User: The target is a bacterial DUF1330 domain-containing protein.

Target sequence: MSAYLIVEFTVKDPETYRERYAPIAGQTAKQHAGEVIAGNREFLHGDGSLTSGALVRFTDRETALRWYNSPEFQQLIDVRGVAMDARFSLLDGLPMRADDVRQPV

Starting minibinder sequence: SNEDEDFDWFLKANMGELIYEAKEIRSKFKLSKKDKEIIKEFFRVAERFRENGGELSQKDKKFLRFFLKFLKEVRKRQ

Predicted structure:
């Protein structure tokens, strides 16, 4: 079942983002079969500190985490910090099997 | 793997941010008549990109590669 990465971000340095971060981050995601399937996020209500967003689909949760934790993506941490403020979160696709639902705390 | 496939992926991932940046420059920067026409053409290409589900002709991709250089040049002049 597909997994979906929500990326929320505000670009601080457009040239660094465009030339040094986004192409390389995109290559790492592509190498792990990531596909951007939505963007142009409009903030409607709540915490508006991050103004932009994208939705990236991966084959499954394990693949998305392998990408996120990959050396090639993790090497970008300093460049990412110059380029933007960001929050990454991960969702499982629907419908879920009962066994796939996270356990209560 | 190849440069054209990497550019296709880049455009899918980043067109929204390019649109945002183009709007910002249009509203905040001092622009020549030529600069304004380049930005208008970018918005036409961005609309074709949306209408065609993220597909563009080679001519439109060539324009977008030029447009990325244009963005860099416009920011230098400010």
């Amino acid at each position: 079942m597909s997994a979906y990465l929500i990326v929320e971000f505000t670009v601080k340095d457009p040239e660094t983002y465009r030339e040094r971060y986004a192409p390389i981050a995109g290559q790492t995601a592509k190498q792990h079969a990531g596909e951007v399937i939505a963007g142009n996020r409009e903030f409607l209500h709540g915490d508006g500190s991050l103004t932009s967003g994208a939705l990236v689909r991966f084959t499954d949760r394990e693949t998305a985490l392998r990408w996120y934790n990959s050396p090639e993506f993790q090497q970008l941490i300093d460049v990412r910090g110059v380029a933007m403020d960001a929050r990454f979160s991960l969702l499982d696709g629907l419908p879920m099997r009962a066994d796939d639902v996270r356990q209560p705390v | 793997s190849n440069e054209d496939e990497d550019f296709d992926w880049f455009l899918k991932a980043n067109m929204g941010e390019l649109i945002y940046e183009a709007k910002e420059i249009r509203s905040k920067f001092k622009l020549s008549k030529k600069d304004k026409e380049i930005i208008k053409e970018f918005f036409r290409v961005a609309e074709r990109f949306r209408e065609n589900g993220g597909e563009l002709s080679q001519k439109d991709k060539k324009f977008l590669r030029f447009f990325l250089k244009f963005l860099k040049e416009v920011r230098k002049r400010q």

Expert: All the structures and outcomes that follow are computed predictions, and none has been confirmed by experiment.

User: The first round puts valine in place of Phe10, which lies in binder helix 1 against the target's Pro23. Does predicted binding drop?

Expert: Yes, it drops, so the starting design remains the reference. The variant has no reliable pose from which to read contacts. Valine may be too short to cover the proline as an aromatic ring can.

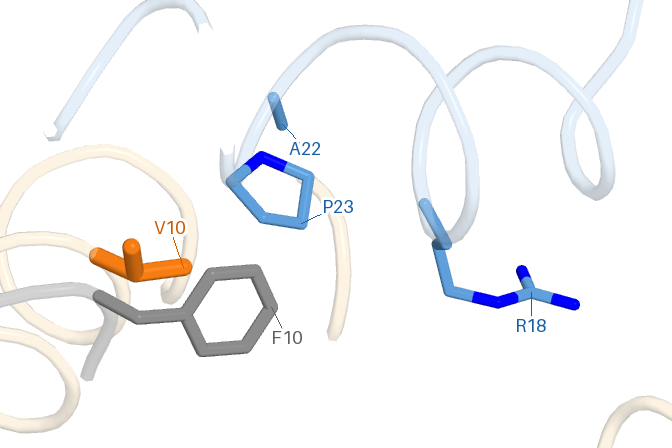
Valine in place of Phe10, with the old side chain gray, the new one orange, and target residues Arg18, Ala22 and Pro23 blue. Dashes in these pictures mark polar contacts in a single prediction; some don't hold up in repeat predictions, and the text doesn't count them.

User: Leu71, in binder helix 3, rests against the target's Arg18. Up, down or flat: predicted binding with valine in place of Leu71?

Expert: Down. The binder cannot be placed with confidence, so any reason is tentative. Valine is shorter and less suited to a helix, and may not reach the arginine's hydrocarbon stem.

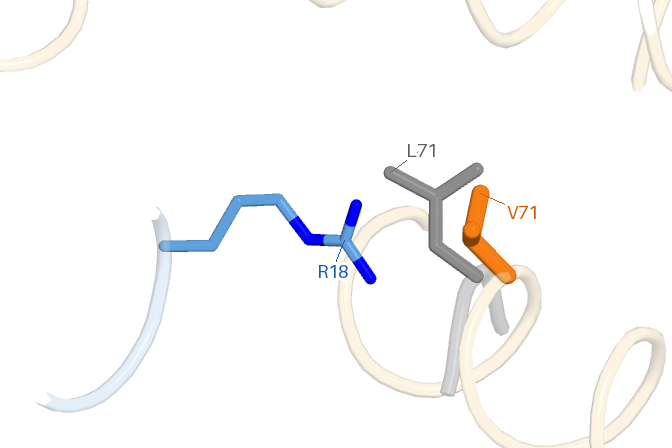
Valine in place of Leu71, with target Arg18.

User: Glu21, in binder helix 1, forms a salt bridge with that same Arg18. Is arginine in place of Glu21 a predicted improvement over the reference?

Expert: No, it's on par, and Glu21 stays. The salt bridge gives way to a hydrogen bond with the backbone of target Val11, while binder Trp9 picks up target Val56. These gains may offset the loss.

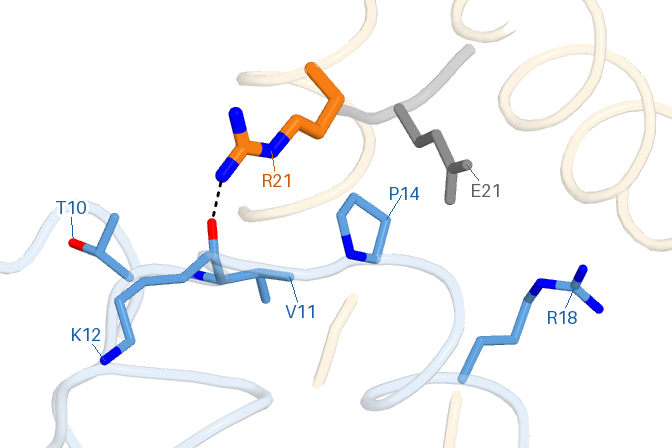
Arginine in place of Glu21, with target Val11, Pro14 and Arg18.

User: Lys72, in binder helix 3, leans on target Glu15 and forms salt bridges with it and Glu19. Is tyrosine in place of Lys72 expected to increase affinity?

Expert: No, a decrease is expected. No trustworthy pose emerges, but removing a positive charge that faces acidic residues is a plausible cause.

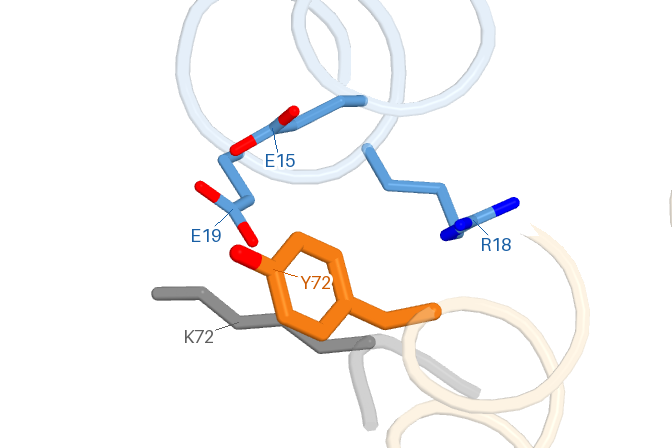
Tyrosine in place of Lys72, with target Glu15, Arg18 and Glu19.

User: Arg75, also in binder helix 3, contacts target Pro14 and sits near the like charge of target Arg18. Does lysine in place of Arg75 outperform the reference in predicted binding?

Expert: No, they perform alike, and Arg75 stays. Lysine only grazes Pro14, but binder Glu21 now meets that proline. Binder Asp6 also hydrogen-bonds to target Gln27, and binder Trp9 reaches target Val56, so the changes may cancel out.

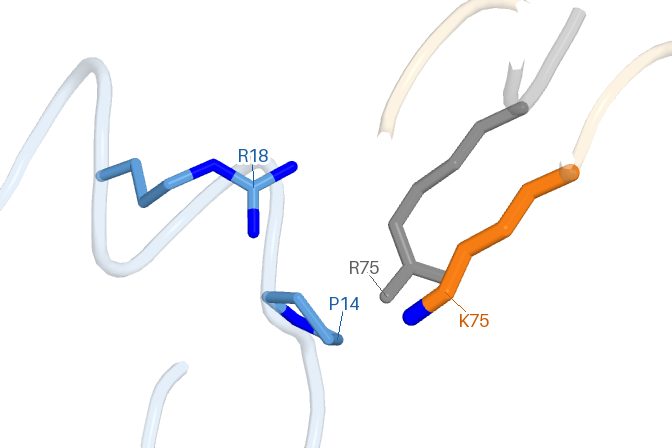
Lysine in place of Arg75, with target Pro14 and Arg18.

User: Lys12, in binder helix 1, just brushes target Val36. Judge arginine in place of Lys12: does predicted binding drop?

Expert: No, it climbs, and this variant becomes the reference. Arg12 lies against Val36 and hydrogen-bonds to its backbone. The longer side chain probably suits this strand by offering both a packing surface and hydrogen bond donors, outweighing a lost contact between binder Glu17 and target Phe9.

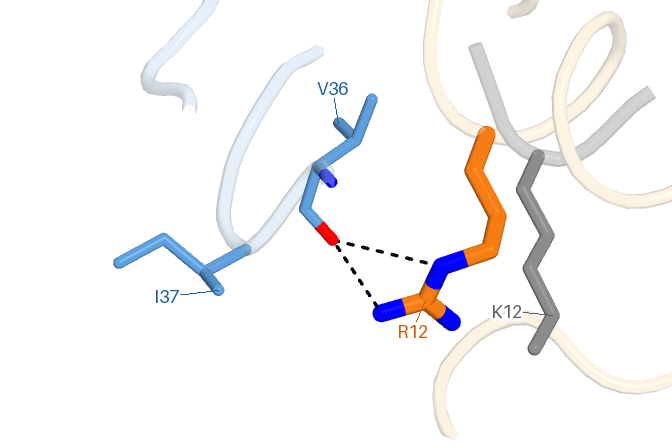
Arginine in place of Lys12, with target Val36 and Ile37.

User: With Arg12 present, binder Leu71 still rests on target Arg18. Is predicted binding up, down or flat with valine in place of Leu71 on this background?

Expert: Down again. Valine hardly reaches Arg18, and binder Arg75 loses its contact with target Pro14. Leucine's length seems to help seat helix 3.

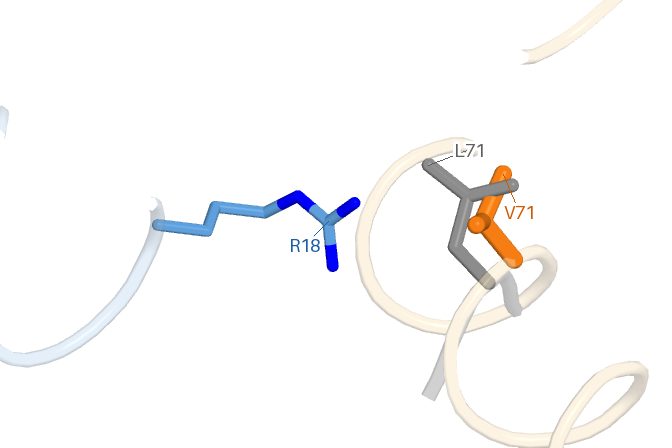
Valine in place of Leu71, with target Arg18.

User: Tyr20, in binder helix 1, makes only glancing contact with target Thr51. Is arginine in place of Tyr20 a predicted improvement?

Expert: Yes, an improvement, and Arg20 joins Arg12 in the reference. It merely skims target Thr51 and Ser52, so its own contacts don't explain the gain. The effect may be indirect: binder Asp6 gains a hydrogen bond to target Gln27, and binder Glu17 regains target Phe9.

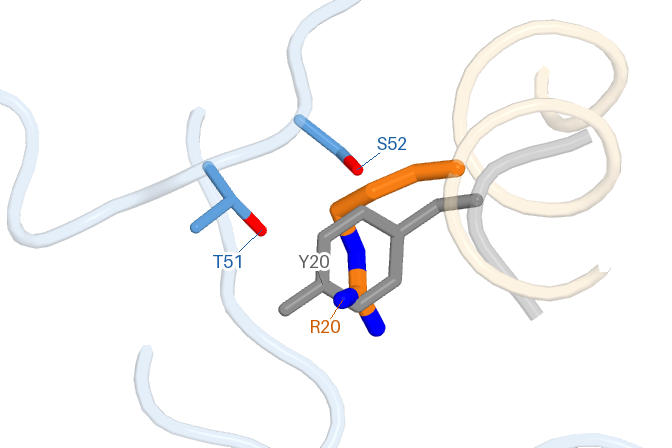
Arginine in place of Tyr20, with target Thr51 and Ser52.

User: Glu17, in binder helix 1, lies against target Phe9 and Val11 and hydrogen-bonds to target Ser52. Is tyrosine in place of Glu17 expected to increase affinity?

Expert: Yes, a large increase is expected, and the mutation enters the reference. The tyrosine gives up the Ser52 bond but nestles against Phe9, Val11 and the target's own Tyr17. This largely nonpolar patch probably accepts an aromatic ring much more readily than a carboxylate, which is costly to pull out of water.

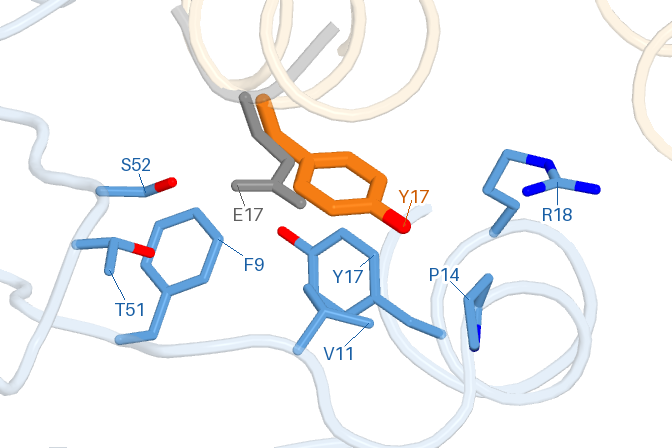
Tyrosine in place of Glu17, with target Phe9, Val11, Tyr17 and Ser52.

User: Binder Lys72 now touches target Glu15 and Glu19, with a salt bridge to the latter. Is phenylalanine in place of Lys72 predicted to outperform the reference?

Expert: No, it underperforms by a wide margin. The ring keeps only the Glu15 contact. Binder Glu21 and Leu71 also lose target Arg18, and binder Phe10 loses target Pro23, suggesting that removing the charge pair unsettles the wider interface.

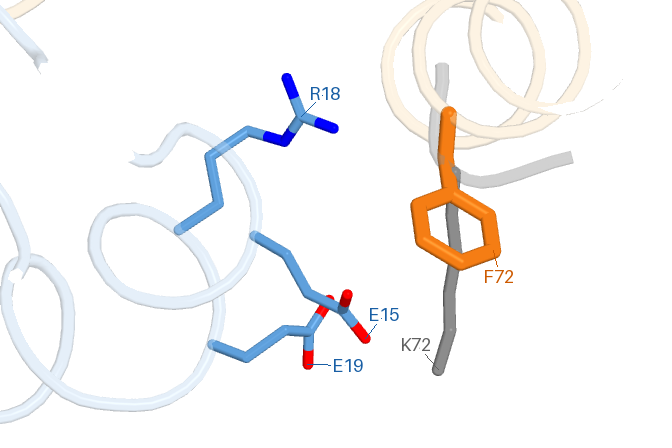
Phenylalanine in place of Lys72, with target Glu15, Arg18 and Glu19.

User: Leu68, in binder helix 3, is only just in contact with target Arg18. With valine in place of Leu68, does predicted binding drop?

Expert: Yes, it drops. Valine's contact is similarly faint. Binder Tyr17 gains packing and a hydrogen bond with Arg18, but binder Phe10 and Lys72 come away from target Pro23 and Glu15, respectively. Leu68 may help position the helices.

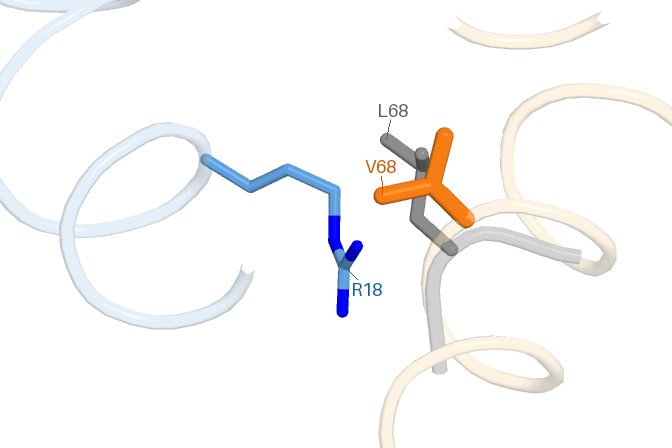
Valine in place of Leu68, with target Arg18.

User: In the current reference, binder Arg20 sits against target Thr51. Up, down or flat: predicted binding with glutamine in place of Arg20?

Expert: Flat, so Arg20 stays. Glutamine keeps the packing and hydrogen-bonds to target Ser52 and to Thr51's side chain and backbone. Those bonds may do little more than replace bonds to water.

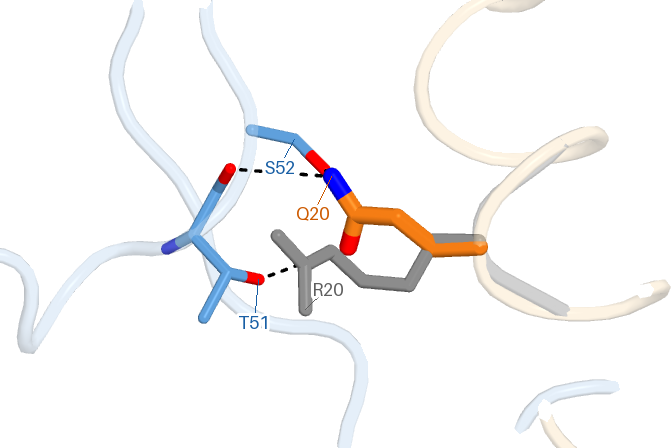
Glutamine in place of Arg20, with target Thr51 and Ser52.

User: Asp6, in binder helix 1, has a hydrogen bond to target Gln27 and a salt bridge to target Lys30. Is leucine in place of Asp6 a predicted improvement?

Expert: No, it's on par and isn't kept. Leucine trades both polar links for packing against Gln27. The salt bridge may be dispensable because binder Glu5 also pairs with Lys30.

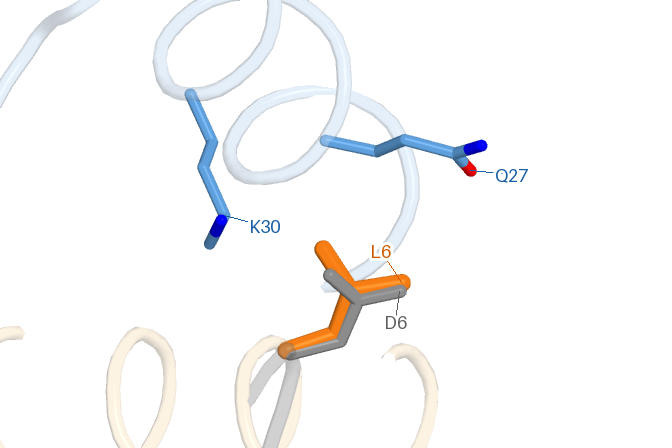
Leucine in place of Asp6, with target Gln27 and Lys30.

User: Asn2, in the binder's opening loop, scarcely reaches target Lys30. Is aspartate in place of Asn2 expected to increase affinity?

Expert: No change is expected, and Asn2 stays. Aspartate remains at the fringe of Lys30, probably too distant or mobile to form a salt bridge.

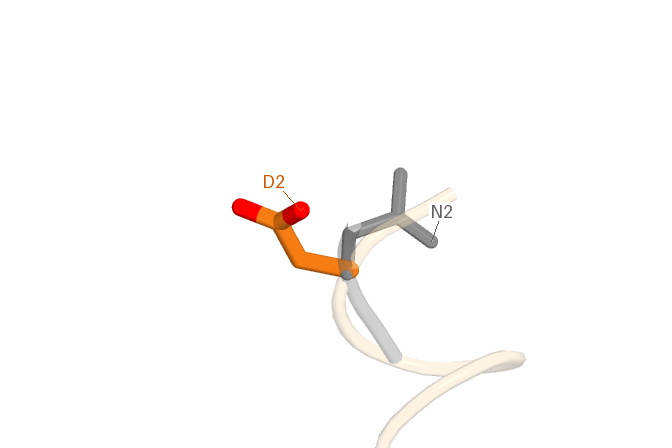
Aspartate in place of Asn2, with no target residue near enough to draw.

User: Returning to binder Lys72, which touches target Glu15 and pairs with Glu19, does leucine in place of Lys72 outperform the reference in predicted binding?

Expert: No, it underperforms. Leucine contacts target Pro14, Glu15 and Arg18, and the backbone of binder Leu68 gains a hydrogen bond to Arg18. But the salt bridges to target Glu19 and Arg18 vanish, and binder Phe10 and Arg75 leave their target prolines. With tyrosine, phenylalanine and leucine all falling short, the positive charge probably matters here.

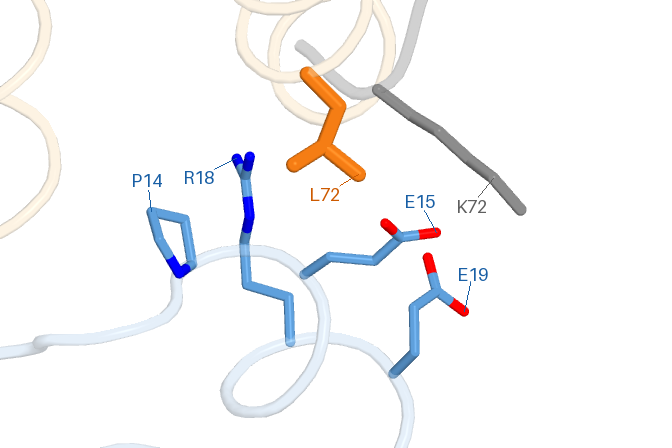
Leucine in place of Lys72, with target Pro14, Glu15, Arg18 and Glu19.

User: Asn14, in binder helix 1, touches the target's Tyr17 and hydrogen-bonds to it. Judge valine in place of Asn14: does predicted binding drop?

Expert: Yes, it drops sharply. Valine still touches that tyrosine but cannot make the hydrogen bond. Binder Tyr17 also loses target Phe9, though binder Arg20 gains a bond to the backbone of target Thr51. Asparagine's amide likely helps align the aromatic cluster.

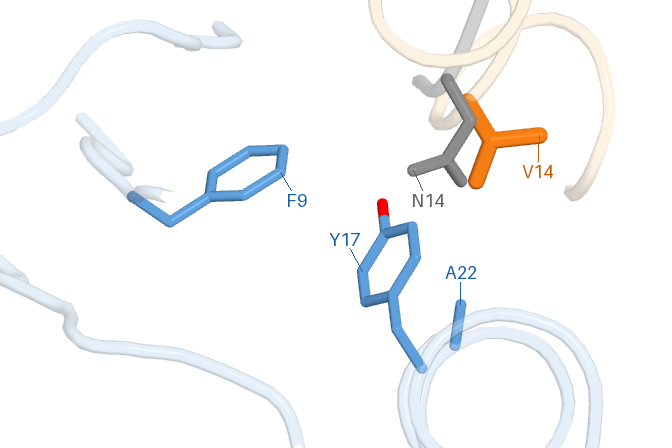
Valine in place of Asn14, with target Phe9, Tyr17 and Ala22.

User: Ile19, in binder helix 1, grazes Asn40 in a target loop. Is predicted binding up, down or flat with lysine in place of Ile19?

Expert: Flat, and Ile19 stays. Lysine is just as marginal at Asn40, which suggests a peripheral position. Binder Asn2 gains a hydrogen bond to target Lys30 and binder Trp9 meets target Val56, with no net benefit.

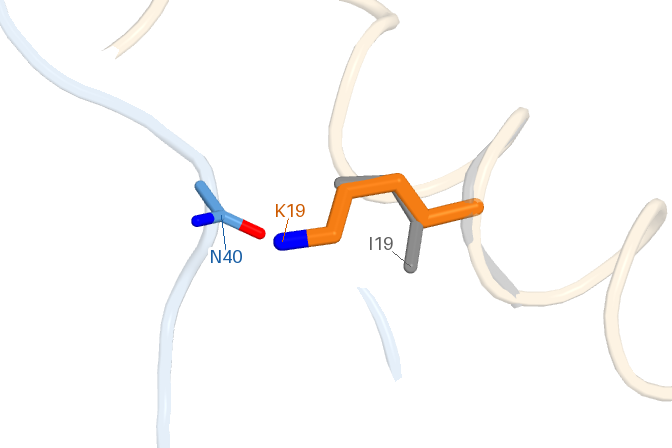
Lysine in place of Ile19, with target Asn40.

User: Which design comes out best overall?

Expert: The one with arginine in place of Lys12, tyrosine in place of Glu17 and arginine in place of Tyr20. It is predicted to bind far better than the start, and its interface is modelled with confidence.

Final sequence: SNEDEDFDWFLRANMGYLIREAKEIRSKFKLSKKDKEIIKEFFRVAERFRENGGELSQKDKKFLRFFLKFLKEVRKRQ

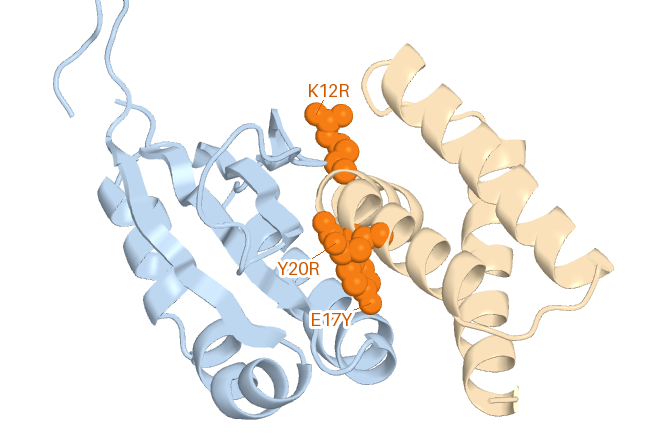
The whole final complex, with the target pale blue, the binder pale orange, and the changed side chains Arg12, Tyr17 and Arg20 as orange spheres.

User: What does this target want from a binder?

Expert: On binder helix 1, the predictions favor tyrosine at 17 against the target's Phe9, Val11 and Tyr17, supported by a hydrogen-bonding asparagine at 14. They also favor phenylalanine at 10 over target Pro23 and arginine at 12 reaching the backbone of target Val36. Position 20 does about equally well with arginine or glutamine. Binder Trp9 sits among target Gly26, Ala29, Lys30, Gly34 and Val36, though no round tests it.

On helix 3, they favor lysine at 72 facing target Glu15 and Glu19, and leucines at 68 and 71 near target Arg18. Binder positions 2, 6, 19, 21 and 75 tolerate the mutations tried, without gain. The predictions argue against shortening 10, 68 or 71 to valine, removing the hydrogen bond at 14, leaving a carboxylate at 17, or replacing the charge at 72 with an aromatic or nonpolar side chain.